Researcher: The target is a HEPN domain-containing protein from Thermoprotei: MEIKTSLNITDIAESRFQEALKELDIAEVFLREGLVRNVAGKAFQAWKSILSYLALINLELLESRYKGFKRVGSRTIPLHEWIAAVMPTNRMTEVSTIIEERMHGATELTALALQLHDF

The starting minibinder is: DDEEEELFSLIIRFIRVLALQLIQSLDELASLPSSSDDEDVEAELRKLRQMLSKIRSLYREFLEFYGRRRREREERERRRRRR

A model of the two together, with the target as the first chain:
Amino acid sequence: MEIKTSLNITDIAESRFQEALKELDIAEVFLREGLVRNVAGKAFQAWKSILSYLALINLELLESRYKGFKRVGSRTIPLHEWIAAVMPTNRMTEVSTIIEERMHGATELTALALQLHDF
Amino acid sequence: DDEEEELFSLIIRFIRVLALQLIQSLDELASLPSSSDDEDVEAELRKLRQMLSKIRSLYREFLEFYGRRRREREERERRRRRR
């Protein structure tokens, strides 16, 4: 049986913000230890969480771009909600261009984060 | 507003982490023993230096942008209090 549902946007946004804080705390520990590869992993995850937060608090901007639904197990979730909450790596550049309207620099920060993750 | 300030602080922390990560990467790569002219290493050094330059520029733009937004909000609040 398929269930159409909407995500709890406010709770997920707060969770993404707190995840970013924790990931930056860990990245800063790795910086002090000189473990640059570990920093890269945490910094990338931190930015993904920040971009997810930004998308969730500006969800209306994504709705006009991402129509339809995503099937997750037995649930069916609006596509724009799923993209904002999950922030798939291959969507980060596209979402950041949408978010640029509300946050100057989002696209360039995303490009840098992706480049450093690949390094 | 408190929520905007928290977001601003979070993003500035992120940018600083990226910059420090880049600086550490540069230090590690530059310290490698190069017994030959390795063009791949030199290309990577140039790329990392370019990224660091971009991060510094973006940091300044970000601070200026958010500084303008805070000043505009404070001006609107002053005008409201005068009524």

Modeller: All structures and binding outcomes here are computed, not measured.

Researcher: With L10K, E28K and L48A, does the binder hold on any differently?

Modeller: Yes, it is predicted to lose much of its hold, with no reliable placement. In the parent, here the starting design, L10 sits against target F17, A20, L21 and I50, E28 meets target V36, and L48 meets target F119. Burying lysine in that first, nonpolar patch is a plausible cause.

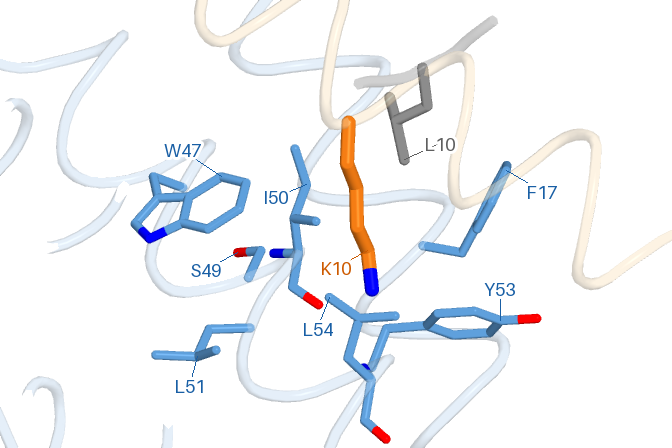
L10K overlaid on the parent's pose, old side chain gray and new orange, with target F17, I50, Y53 and neighbours blue. Each close-up shows one of several predicted models, with close polar atoms joined by dashes; some don't hold up in repeat predictions, and the text doesn't count them.

Researcher: Does L7E with S25M and E44I outperform the parent?

Modeller: No, it is predicted to underperform badly, and its position is uncertain. The parent's L7 rests on target Y53 and L54, S25 grazes target V36, and E44 meets target F119. A charge at position 7 probably suits those hydrophobic partners poorly.

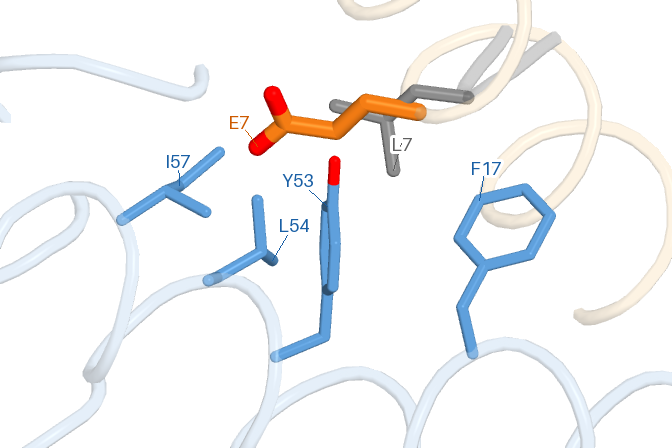
L7E overlaid on the parent's pose, near target Y53 and L54.

Researcher: What is the expected effect of E6S, L10I and R13K?

Modeller: Binding is expected to diminish greatly. Binder R13 forms salt bridges with target D25 and E28, whereas K13 lies against target L112. Binder positions 6 and 10 leave target F17 for the area around F119, so even mostly conservative mutations appear to relocate the first helix.

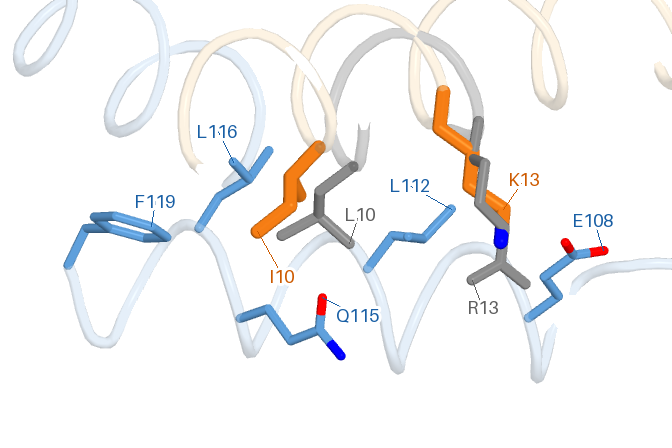
L10I and R13K in the new pose, parent overlaid, near target L112, L116 and F119.

Researcher: Are L20I, E28D and E61R worth it?

Modeller: Not for binding; no change is expected. Binder I20 keeps target L31, while the shorter D28 only brushes target V36. Binder R61 trades a hydrogen bond to target H104 for a salt bridge with E108, previously a like-charged neighbour. These effects may cancel, and the parent stays.

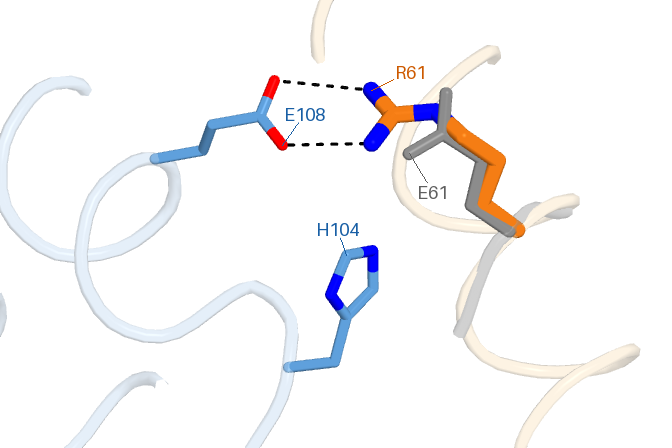
E61R beside target H104 and E108.

Researcher: Briefly, I11A, I15M and L20Q?

Modeller: They severely impair predicted binding, leaving no dependable pose. The parent's I11, I15 and L20 cover target M103, L109 and L31 respectively. Shrinking one, reshaping another and making the third polar may loosen this hydrophobic face.

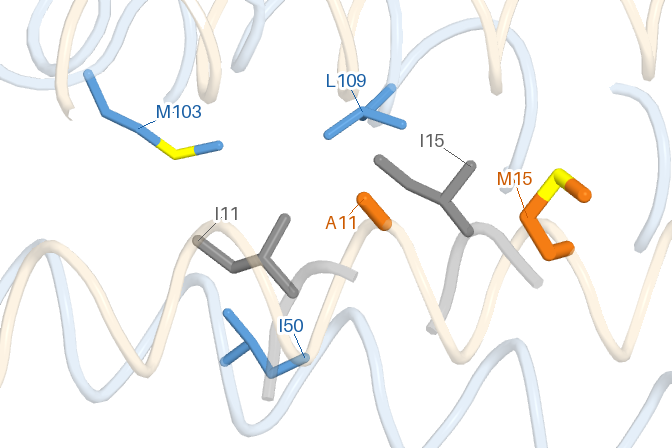
I11A and I15M overlaid on the parent's pose, near target I50, M103 and L109.

Researcher: What's the verdict on E6K, R13I and F65S?

Modeller: Unfavorable: weaker predicted binding. Isoleucine cannot make binder R13's salt bridges and turns up at target L112. Binder position 6 moves from target F17 to F119, and position 65 from target H104 to the edge of L31. Fresh contacts with target L31, V36 and A40 apparently fail to compensate.

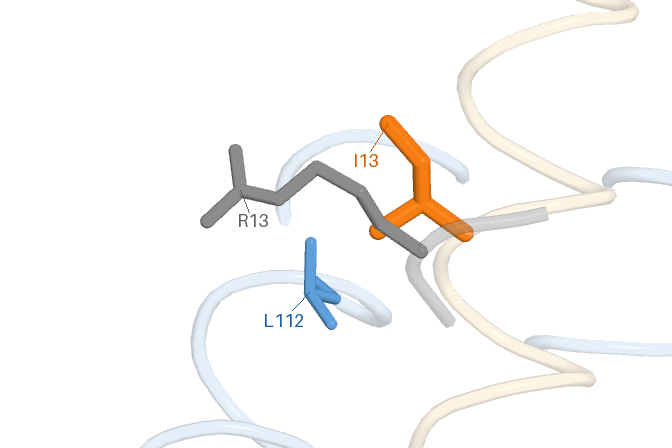
R13I in the new pose, parent overlaid, beside target L112.

Researcher: Do L7N, M51G and E61R change the binder's hold?

Modeller: Yes, its modelled hold drops sharply, with no clear placement. Glycine removes the side chain spanning target L112, Q115 and L116, and asparagine offers target Y53 and L54 a polar partner. Since an earlier trial tolerates E61R, those two are the likelier causes.

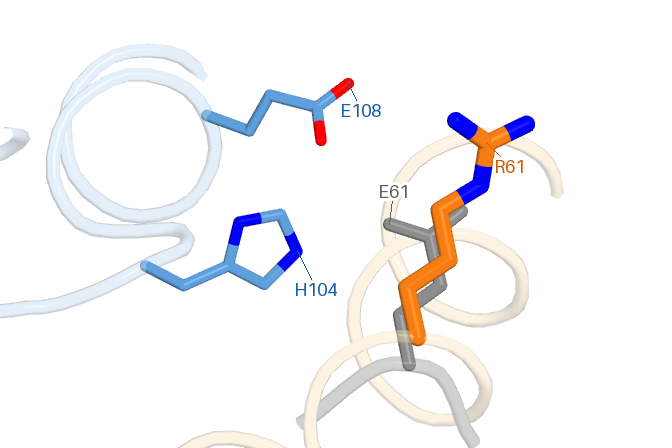
E61R overlaid on the parent's pose, near target H104 and E108.

Researcher: Does I11L with V17Y and L58H beat the parent?

Modeller: No, it is predicted to fall far short and cannot be placed reliably. Binder V17 fits among target L24, E28 and L31, where tyrosine may be too bulky. Binder I11's contact with target M103, and L58's with target E108 and L109, could suffer too.

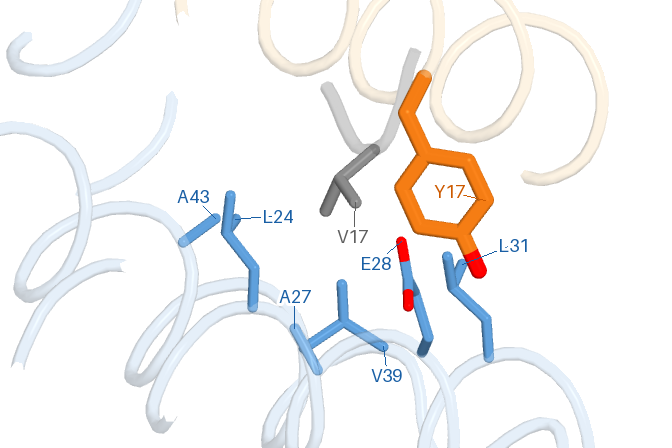
V17Y overlaid on the parent's pose, near target L24, E28 and L31.

Researcher: What should I expect from E6K, F65Q and E77G?

Modeller: They are expected to enhance binding, and this becomes the parent. Binder Q65 still lies against target H104, and its amide adds a hydrogen bond to that residue's backbone. Binder position 6 still grazes target F17, and 77 has no lasting contact. Binder F8 also gains target M103, while I11 gains target W47 and I50. The hydrogen bond may help, but no mutation is isolated.

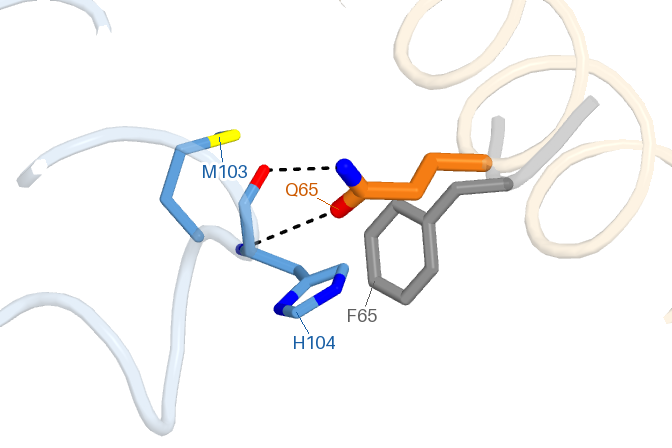
F65Q beside target M103 and H104.

Researcher: Would E28D, K54F and E61G be worthwhile?

Modeller: Not for binding, which is predicted to stay level, so the parent stands. Binder F54's ring keeps target L112 and adds E108, but G61 gives up target H104 and D28 hardly reaches target V36. Binder I11 also loses target W47, and Q24 its hydrogen bond to target L31's backbone. Gains and losses may balance.

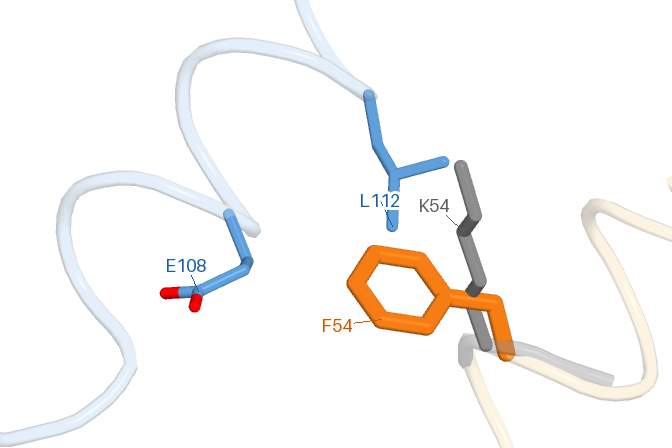
K54F beside target E108 and L112.

Researcher: In short, F14S, Q21G and E39P?

Modeller: They greatly impair computed binding, and no settled pose emerges. Binder F14 nestles among target L24, A43, W47 and I50, a pocket that small, polar serine probably cannot fill. Glycine removes Q21's reach to target V39 and A40. Binder E39 has no steady partner, but proline could disturb its helix.

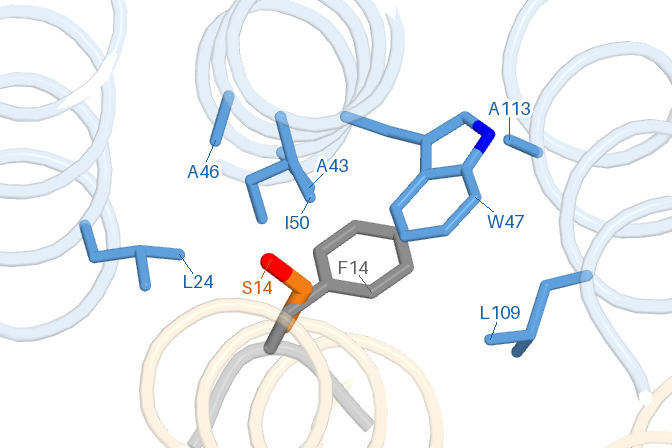
F14S overlaid on the parent's pose, near target L24, A43, W47 and I50.

Researcher: Your verdict on L7N, R13K and L18E?

Modeller: Unfavorable: far weaker predicted binding, with placement unresolved. The binder loses two leucines, one against target Y53, L54 and M103, the other against target L116. Polar replacements likely match these surfaces poorly, and lysine may not reproduce arginine's salt bridges.

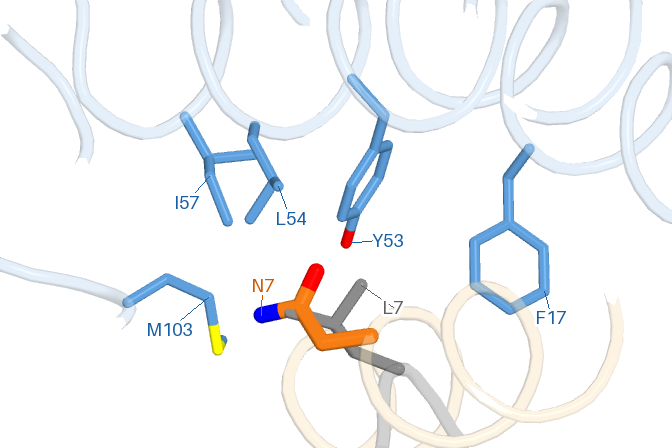
L7N overlaid on the parent's pose, near target Y53, L54 and M103.

Researcher: If we swap in R13Y, L18I and S34A, does the hold change?

Modeller: Yes, it is predicted to weaken drastically, in a different pose. Binder position 13 abandons target D25 and E28, instead hydrogen bonding to E108 and touching L112. Position 18 shifts from target L116 to L109, while binder loop position 34 stays unengaged. Losing the charge pairing may release the helix.

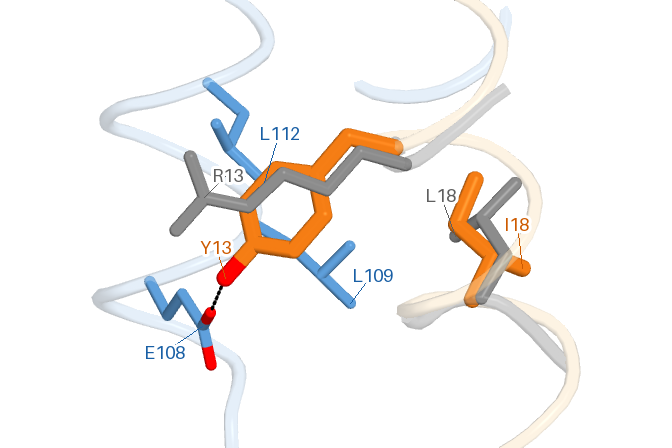
R13Y and L18I in the new pose, parent overlaid, near target E108, L109 and L112.

Researcher: Does K6L with E28Y and K54S outperform the parent?

Modeller: No, they are predicted to perform alike, so the parent remains. These positions lose touch with target F17, V36 and L112 respectively, and binder I11 loses target W47. Those contacts seem dispensable.

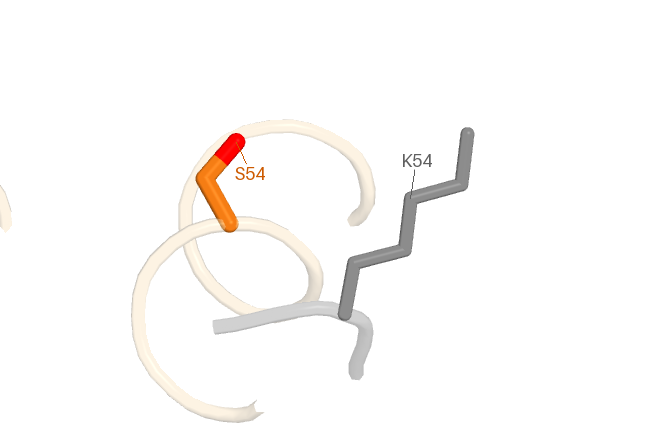
K54S in the new pose, parent overlaid, with no target residue close enough to draw.

Researcher: What effect is expected from L18I, Q21S and E44L?

Modeller: Essentially none on predicted binding, though the pose changes. Binder I18 exchanges target L116 for W47 and L109. Binder S21 leaves target V39 and A40 for M103 and a backbone hydrogen bond with H104, and binder L44 moves from target F119 to Y53. This says little about their fit in the old pose, and the parent stays.

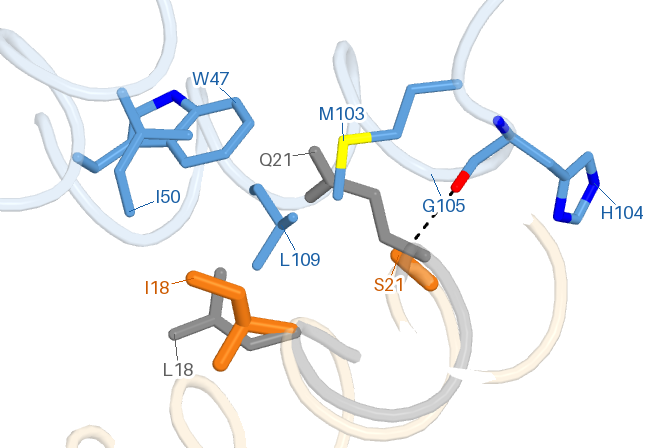
Q21S and L18I in the new pose, parent overlaid, near target W47, M103, H104 and L109.

Researcher: Are F14L, I55A and L63V worth making?

Modeller: Probably, yes. A gain is predicted, making this the parent. Binder L14 keeps target L24, A43 and W47 but not I50; unlike serine, leucine preserves hydrophobic bulk. Binder A55 only skims target L112, K54 loses it, and position 63 remains unengaged. Binder L7 gains target F17, and L58 gains target G105. Smaller side chains may let the helices settle better, though the contacts don't establish that.

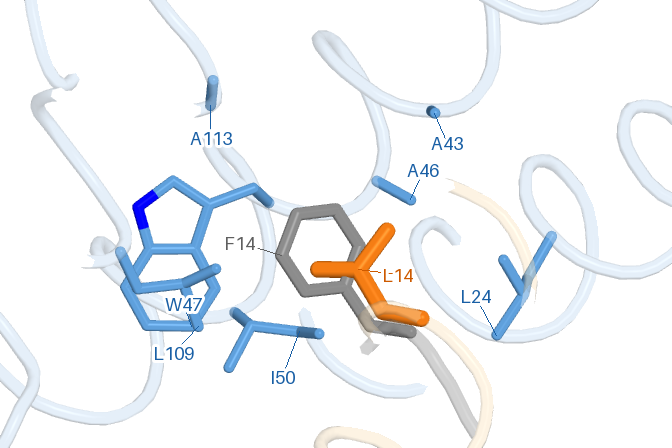
F14L among target L24, A43, W47 and I50.

Researcher: Briefly, L7F, R13N and Q24L?

Modeller: They heavily impair predicted binding, with no trustworthy pose. Phenylalanine may crowd target F17, Y53 and L54. Asparagine lacks the charge to pair with target D25 and E28, and leucine cannot make binder Q24's hydrogen bond to target L31's backbone.

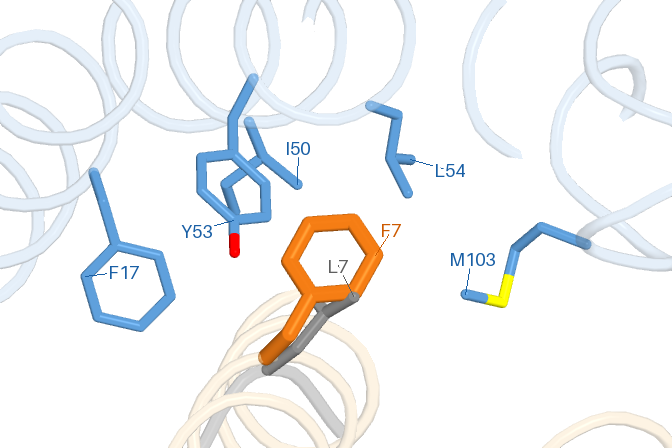
L7F overlaid on the parent's pose, near target F17, Y53 and L54.

Researcher: What's the verdict on E4R, L29E and R81D?

Modeller: Unfavorable: much weaker predicted binding. None of these positions steadily touches the target, before or after. Binder F62 loses target L109, and R69 its hydrogen bond to target R102's backbone, but the contacts don't explain why.

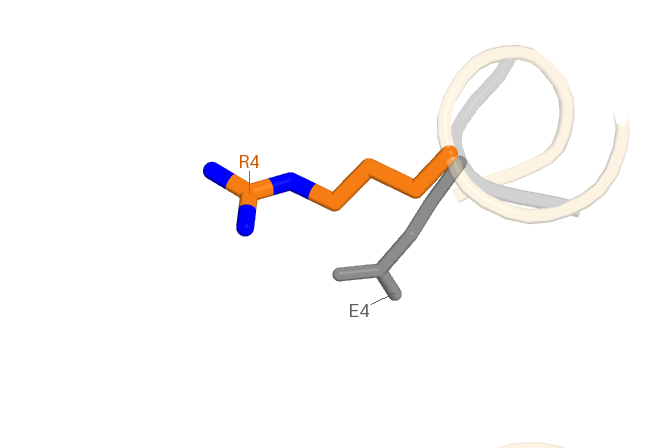
E4R, with no target residue close enough to draw.

Researcher: Which design comes out best?

Modeller: The best predicted binder carries E6K, F14L, I55A, L63V, F65Q and E77G: DDEEEKLFSLIIRLIRVLALQLIQSLDELASLPSSSDDEDVEAELRKLRQMLSKARSLYREFVEQYGRRRREREERGRRRRRR

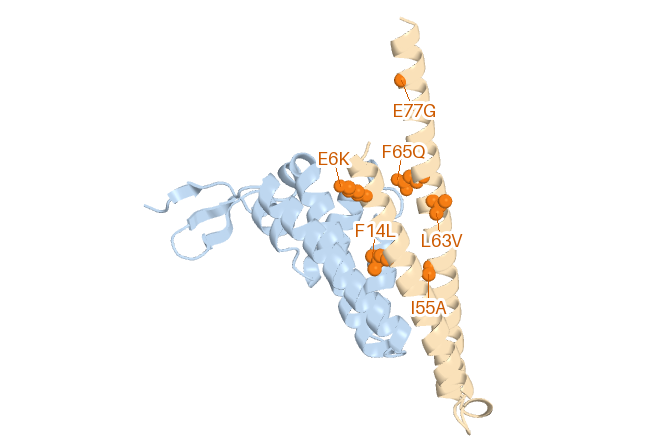
The final complex, target pale blue and binder pale orange, with side chains changed from the start as orange spheres.

Researcher: What does this target want from a binder?

Modeller: The predictions favor a hydrophobic stripe on the first helix: binder L7, L10, I11, L14, I15, V17 and L18, covering target F17, L24, W47, I50, Y53, L109 and L116. Beside it, they favor binder R13 pairing with target D25 and E28; every trial replacing it fares worse.

On the second helix, they favor nonpolar M51, L58 and F62 against the target's surface from M103 to F119, with binder Q65 hydrogen bonding to target H104's backbone. Binder positions 6, 28, 54 and 61 look permissive.

Since mutations come in threes, each preference is an inference. Still, the predictions argue against charged or polar residues within the stripe, aromatic rings at binder positions 7 and 17, and stripping the side chain from 51.